Biochemist: The target is AF_1993, an uncharacterized protein from Archaeoglobus fulgidus, or possibly one domain of it.

Target sequence: NYYYEANYDKELVAYDEGVFNDRVHFTSELLGPGTYRIIAGGTGIVEDIEIIDRSGNVVAKHEDTTNLLYGSSNSFVVRVNYAPPNPGEEYEATIEIYRYVEK

Starting minibinder, 93 residues: SKVRITIKIEADSPEEAKKLFEEILKFALELARKLGITVRYRIKIEDGTIEIEIFVEAEDPEVAREFAKKIEQLAREIADQMGVKVEITIEVE

Backbone model:
């Protein structure tokens, strides 16, 4: 990720963590236009990272990564869906969201 | 109407890849602003390649198609000037 690291500063705009034993989701506040790094982690399963527009519609769903580099010319909300690795198993879920700002 | 533009940049140097990527994104955001449409984008950066997926939704299919055509045109022109290989796919959904 040399390109964005070398030319931009990152500002942490959301962070959360917890321990769970069922399906849960994290939903961000409304994020302004810009480029963001969304990192979902922990010991559970990250099922997807959803992008939700201002009207509440899911406009994108990313199932292929837990470290998403994404942006928009308009405001949006990020929702991350987590599941236990095995039914009822305790797991940790984490989320970090950074906004890239020009140095 | 929904259009997805995928641009895969294969450059020999990080600086060339960055330059092309920045110009494409800057142009896409400005054009989107002028046309009054929302664009969303996903960036994938892996060992020597940069892939940008640009998503646009417009009520008028002609606007979405015009947007995609202009982005492709710009990307190919700059890539040619720089001697950088690009692969561009436009999908209408």
């Amino acid at each position: 990720n040399y390109y964005y690291e070398a030319n931009y500063d990152k500002e942490l705009v959301a962070y959360d963590e917890g321990v769970f034993n069922d399906r849960v989701h994290f939903t961000s506040e409304l994020l302004g236009p810009g480029t963001y790094r969304i990192i979902a982690g922990g010991t559970g399963i990250v099922e997807d990272i959803e992008i939700i527009d201002r009207s509440g519609n899911v406009v994108a769903k990313h199932e292929d990564t837990t470290n998403l580099l994404y942006g928009s010319s308009n405001s949006f909300v990020v929702r991350v869906n987590y599941a236990p690795p095995n039914p009822g198993e305790e797991y940790e879920a984490t989320i970090e969201i950074y906004r890239y700002v020009e140095k | 109407s929904k259009v997805r533009i995928t641009i895969k940049i294969e450059a020999d140097s990080p600086e060339e890849a960055k330059k092309l990527f920045e110009e494409i994104l800057k142009f896409a955001l400005e054009l989107a602003r002028k046309l009054g449409i929302t664009v969303r984008y996903r960036i994938k950066i892996e060992d020597g390649t940069i892939e940008i997926e640009i998503f646009v939704e417009a009520e008028d299919p002609e606007v979405a198609r015009e947007f995609a055509k202009k982005i492709e045109q710009l990307a190919r022109e700059i890539a040619d000037q720089m001697g950088v290989k690009v692969e561009i796919t436009i999908e209408v959904e």

What is the site like?

Structural biologist: The binder's second strand pairs with the target's backbone at Leu69, Gly71 and Ser73, while its first helix meets a target helix carrying Tyr3, Tyr4 and Asn7. All structures and binding effects here are computed, not measured.

Biochemist: What does changing binder Phe21 to Leu and Glu57 to Ile do to binding strength?

Structural biologist: Phe21, in the first helix, rests against target Tyr4; Glu57, in the third strand, has no lasting target contact. Predicted strength increases slightly, making this mutant the current lead. Leu21 only grazes Tyr4, Ile57 has no partner, and binder Ile45 loses target Asn1, so the contacts don't explain the gain.

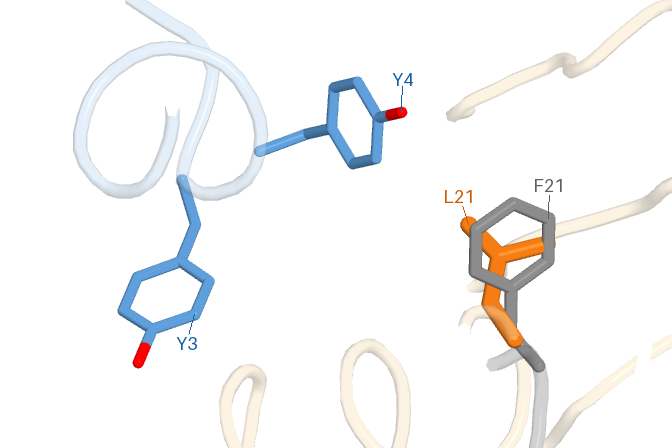
Phe21 to Leu near target Tyr3 and Tyr4, with the old side chain gray, the new one orange and target residues blue. Throughout, dashed lines are the polar contacts of just the one model drawn; the text counts only contacts that most of the models share.

Biochemist: Imagine the current lead with Asp47 to Asn, Thr49 to Lys and Ile57 to Glu. How would affinity compare?

Structural biologist: These loop and third-strand residues don't engage the target. Predicted affinity is far lower, so the lead stays. Their replacements don't engage it either, leaving the drop unexplained.

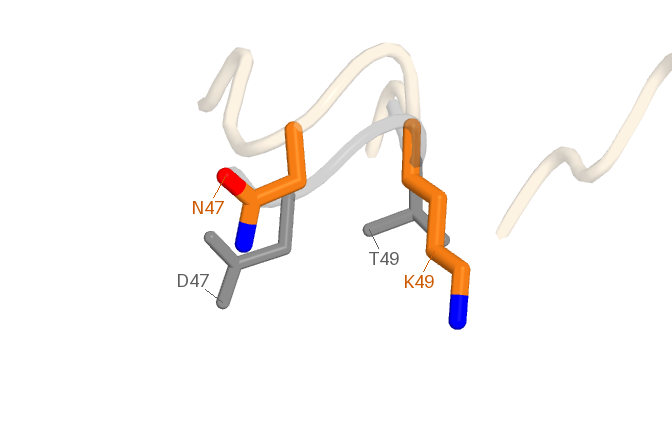
Asp47 to Asn and Thr49 to Lys, with no target residue close enough to draw.

Biochemist: Do Glu22 to Gln and Ile57 to Glu make the association less stable?

Structural biologist: Glu22, in the first helix, contacts and hydrogen-bonds to target Tyr8; Ile57 has no partner. Modelled stability is about the same, and the lead stands. Gln22 lies against target Tyr3, and binder Arg42 swaps a hydrogen bond to target His62 for packing. These trades may cancel.

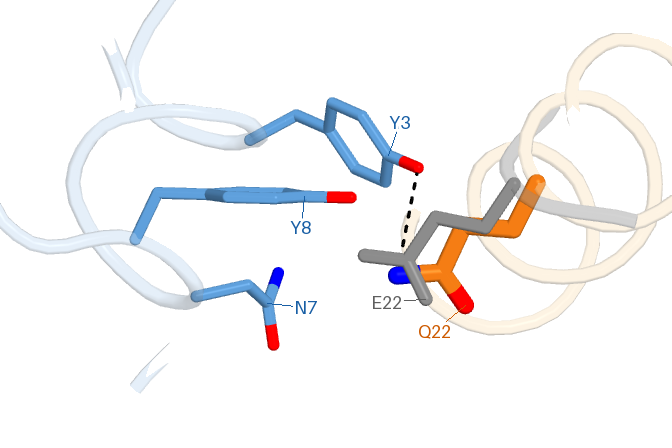
Glu22 to Gln, with target Tyr3, Asn7 and Tyr8.

Biochemist: How does Glu15 to Leu with Ile57 to Glu look for binding?

Structural biologist: Neither Glu15, early in the first helix, nor Ile57 holds a target contact. The prediction is mildly promising: binding improves slightly, and this becomes the current lead. Neither replacement gains a partner, but binder Lys18 now meets target Tyr4 and Ile45 regains target Asn1, suggesting an indirect effect.

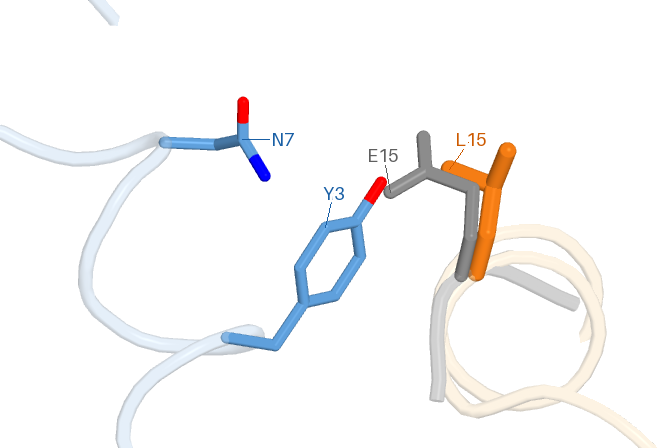
Glu15 to Leu, with target Tyr3 and Asn7.

Biochemist: Does a mutant with Leu15 to Glu and Leu25 to Met gain or lose affinity?

Structural biologist: Leu15 has no partner, and Leu25, along the same helix, brushes target Thr35. The mutant loses predicted affinity and is dropped. Neither new residue holds a contact, and binder Lys18 and Ile45 lose target Tyr4, while Leu29 loses target Ser73. Flexible methionine may seat the helix differently, though its effect isn't isolated.

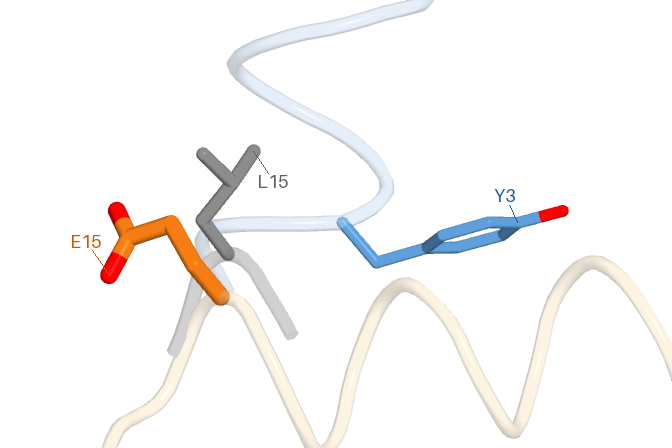
Leu15 to Glu, with target Tyr3.

Biochemist: Better, worse or a tie: Leu15 to Glu with Ala32 to Ser?

Structural biologist: Neither helix residue engages the target. It is a predicted tie, so the lead remains. Ser32 just reaches target Ser73. Binder Lys18 and Val39 gain hydrogen bonds, perhaps offsetting packing lost at target Tyr3, Tyr4 and Asn7.

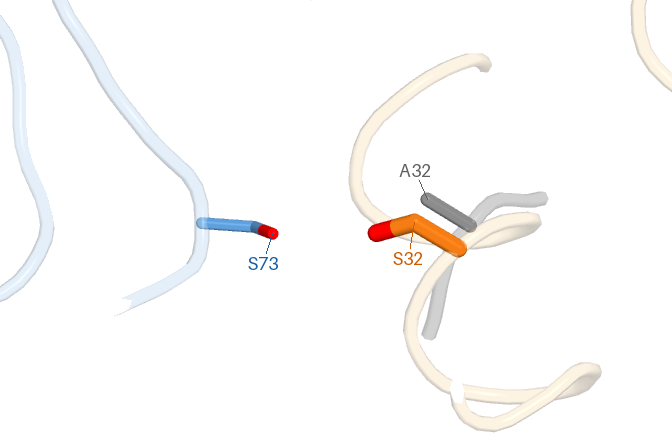
Ala32 to Ser, with target Ser73.

Biochemist: What is the impact of Leu15 to Glu with Arg40 to Leu?

Structural biologist: Leu15 has no partner; Arg40, on the pairing strand, lies across target Val59 and Tyr70. Computed binding strength decreases slightly, and the lead is kept. Leu40 retains both partners and adds target Ser72, while Glu15 grazes target Tyr3. The contacts don't explain the dip, which might simply reflect giving up Leu15.

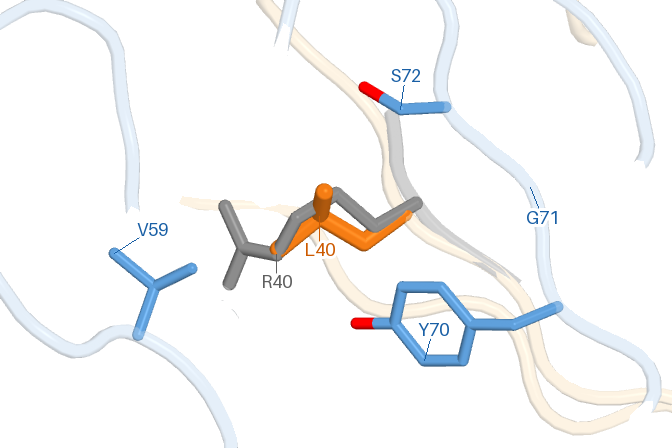
Arg40 to Leu, with target Val59, Tyr70, Gly71 and Ser72.

Biochemist: Suppose the changes are Leu15 to Glu and Ile37 to Tyr. How does affinity compare?

Structural biologist: Only Ile37, in the loop before the pairing strand, reaches the target, skimming Ser73. Expected affinity is lower than the current lead's, so neither change stays. Tyr37 also just skims Ser73, Glu15 brushes target Tyr3, and binder Lys18 and Leu21 lose target Tyr4. The bulky ring may nudge the helix.

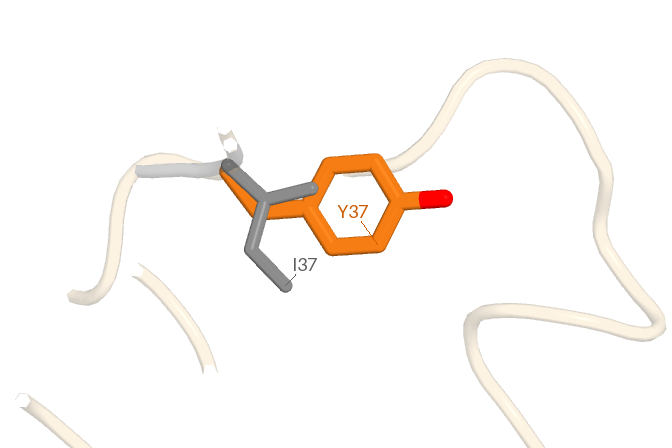
Ile37 to Tyr, with no target residue near enough to show.

Biochemist: Do Leu15 to Glu, Lys18 to Leu, Lys19 to Arg and Lys26 to Arg destabilize the association?

Structural biologist: Among these helix residues, only Lys18 contacts the target, at Tyr4 and Asn7. The modelled association becomes more stable, and all four changes enter the current lead. Leu18 keeps both partners and, like Glu15, presses against target Tyr3, although Leu21 loses Tyr4. A nonpolar side chain probably suits those rings better than lysine, but no single change can take the credit.

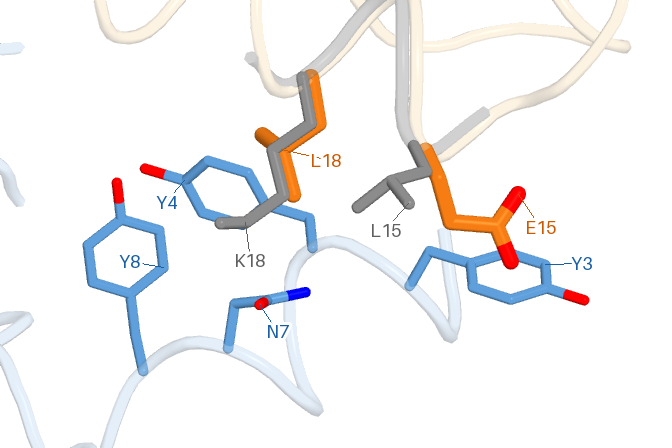
Lys18 to Leu and Leu15 to Glu, with target Tyr3, Tyr4, Asn7 and Tyr8.

Biochemist: How do Glu22 to Val, Thr38 to Tyr, Tyr41 to Leu and Ile45 to Tyr look?

Structural biologist: Glu22 hydrogen-bonds to target Tyr8. On the pairing strand, Thr38 bonds to target Asn74, Tyr41 bonds to target Thr35 and covers Gly71 and Ser72, and Ile45 meets target Asn1 and Tyr4. The outlook is poor: predicted binding deteriorates sharply, and the mutant is discarded.

The binder shifts position. Val22 meets target Tyr3 and Tyr4, Tyr38 touches Asn74 without bonding, Tyr45 disengages, and Leu41 keeps only the backbone bond to Gly71. Losing those side-chain hydrogen bonds and Tyr41's broad ring plausibly contributes.

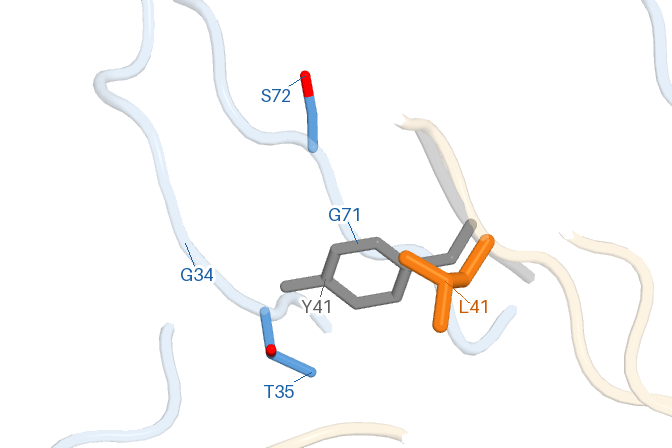
Tyr41 to Leu, with target Gly34, Thr35, Gly71 and Ser72.

Biochemist: Is affinity gained or lost with Leu25 to Asn, Arg40 to Asn, Ile43 to Val and Lys44 to Arg?

Structural biologist: Leu25 grazes target Thr35. Along the strand, Arg40 covers target Val59 and Tyr70, Ile43 pairs with target Leu69, and Lys44 brushes target Asp64. Much predicted affinity is lost, so the lead holds. Asn40 hydrogen-bonds to target Tyr70 and Ser72 but leaves Val59. Val43 keeps Leu69, Asn25 skims target Tyr4, and Arg44 has no partner. Asparagine favors neither helices nor strands, which may outweigh the new bonds.

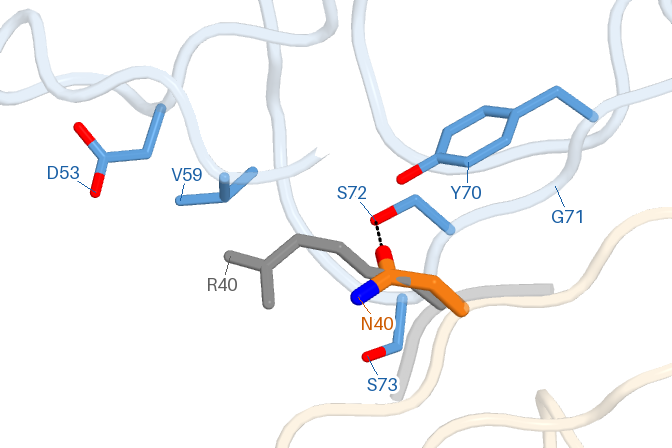
Arg40 to Asn, with target Asp53, Val59 and Tyr70 through Ser73.

Biochemist: How would you rate Leu18 to Phe, Arg33 to Tyr, Thr38 to Ile, Val39 to Ile and Ile50 to Phe: better, worse or tied?

Structural biologist: Leu18 touches target Tyr3, Tyr4 and Asn7, Thr38 bonds to target Asn74, and Val39 pairs with target Ser73. Arg33, in the helix, and Ile50, in the third strand, lack partners. Predicted binding is better, making this the current lead.

Phe18 keeps leucine's partners, Phe50 reaches Tyr3, and binder Ile43 gains Tyr4. Ile39's backbone adds a bond to target Ser72, Ile38 meets Asn74 without bonding, and Tyr33 makes no steady contact. Aromatic packing and isoleucine's preference for strands may both help, though neither is isolated.

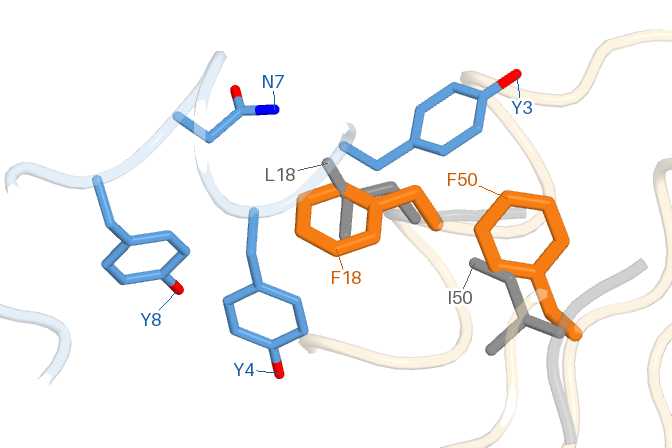
Leu18 to Phe and Ile50 to Phe, with target Tyr3, Tyr4, Asn7 and Tyr8.

Biochemist: What effect do Arg42 to Lys and Ile43 to Asn have on binding strength?

Structural biologist: Arg42 forms a salt bridge with target Asp64 and leans on Leu68; Ile43 contacts target Tyr4 and pairs with Leu69. Predicted strength decreases greatly, and the lead is unchanged. The binder can't be placed reliably, so its new contacts are unknown. Lysine keeps the charge but lacks arginine's forked tip, and asparagine removes a hydrophobic surface; either could matter.

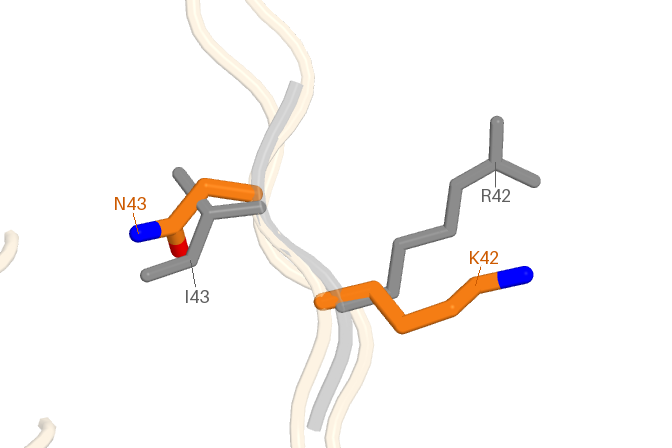
Arg42 to Lys and Ile43 to Asn, with the old binder laid onto the new pose and no target residue close enough to draw.

Biochemist: Picture the current lead with Tyr33 to Arg, Ile38 to Phe and Glu46 to Tyr. Where would its affinity fall?

Structural biologist: Ile38 rests on target Asn74, while Tyr33 and second-strand Glu46 lack partners. Predicted affinity is slightly lower, so the lead stays. Phe38 covers target Ser73 as well as Asn74, and the other replacements remain unengaged. The added contact doesn't account for the decline.

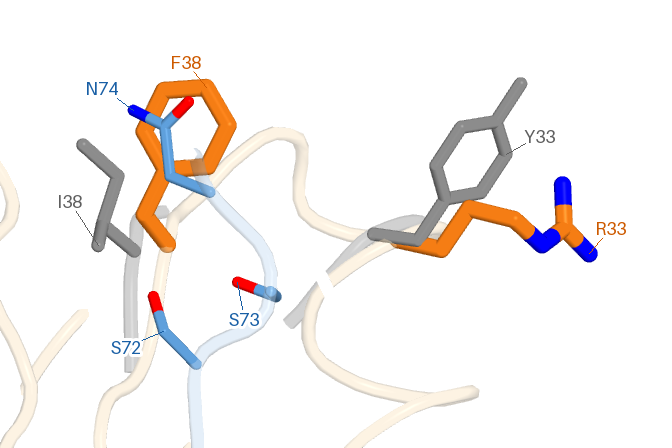
Ile38 to Phe and Tyr33 to Arg, with target Ser72, Ser73 and Asn74.

Biochemist: Which design is best overall?

Structural biologist: The current lead, carrying Phe18, Arg19, Leu21, Arg26, Tyr33, Ile38, Ile39 and Phe50, with positions 15 and 57 back at glutamate. Its predicted binding is far better than the starting design's, and its interface is modelled confidently.

Final sequence: SKVRITIKIEADSPEEAFRLLEEILRFALELAYKLGIIIRYRIKIEDGTFEIEIFVEAEDPEVAREFAKKIEQLAREIADQMGVKVEITIEVE

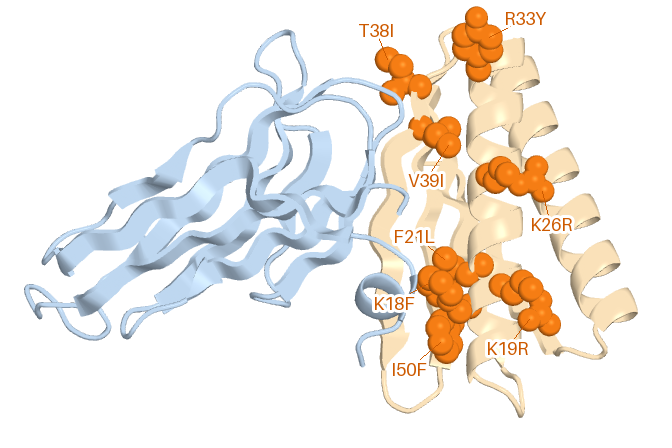
The final complex, with the target pale blue, the binder pale orange and side chains that differ from the start as orange spheres.

Biochemist: So what does this target want from a binder?

Structural biologist: The predictions favor a strand whose positions 39, 41 and 43 pair with target Ser73, Gly71 and Leu69. Along it, they favor isoleucines at 38 and 39, a side chain at 40 that covers target Val59 and Tyr70, Tyr41 bonding to target Gly34 and Thr35, and Arg42 facing target Asp64. Around target Tyr3 and Tyr4, they favor aromatic rings at binder positions 18 and 50 and isoleucines at 43 and 45. Binder Glu22 bonds to target Tyr8, though glutamine appears tolerated.

Since the changes come in groups, the warnings are tentative. The predictions disfavor asparagine at binder positions 25, 40 and 43, removing the ring at 41, and adding rings at 37, 38 or 45. Even changes without target contacts, as at 47 and 49, can accompany a large predicted loss.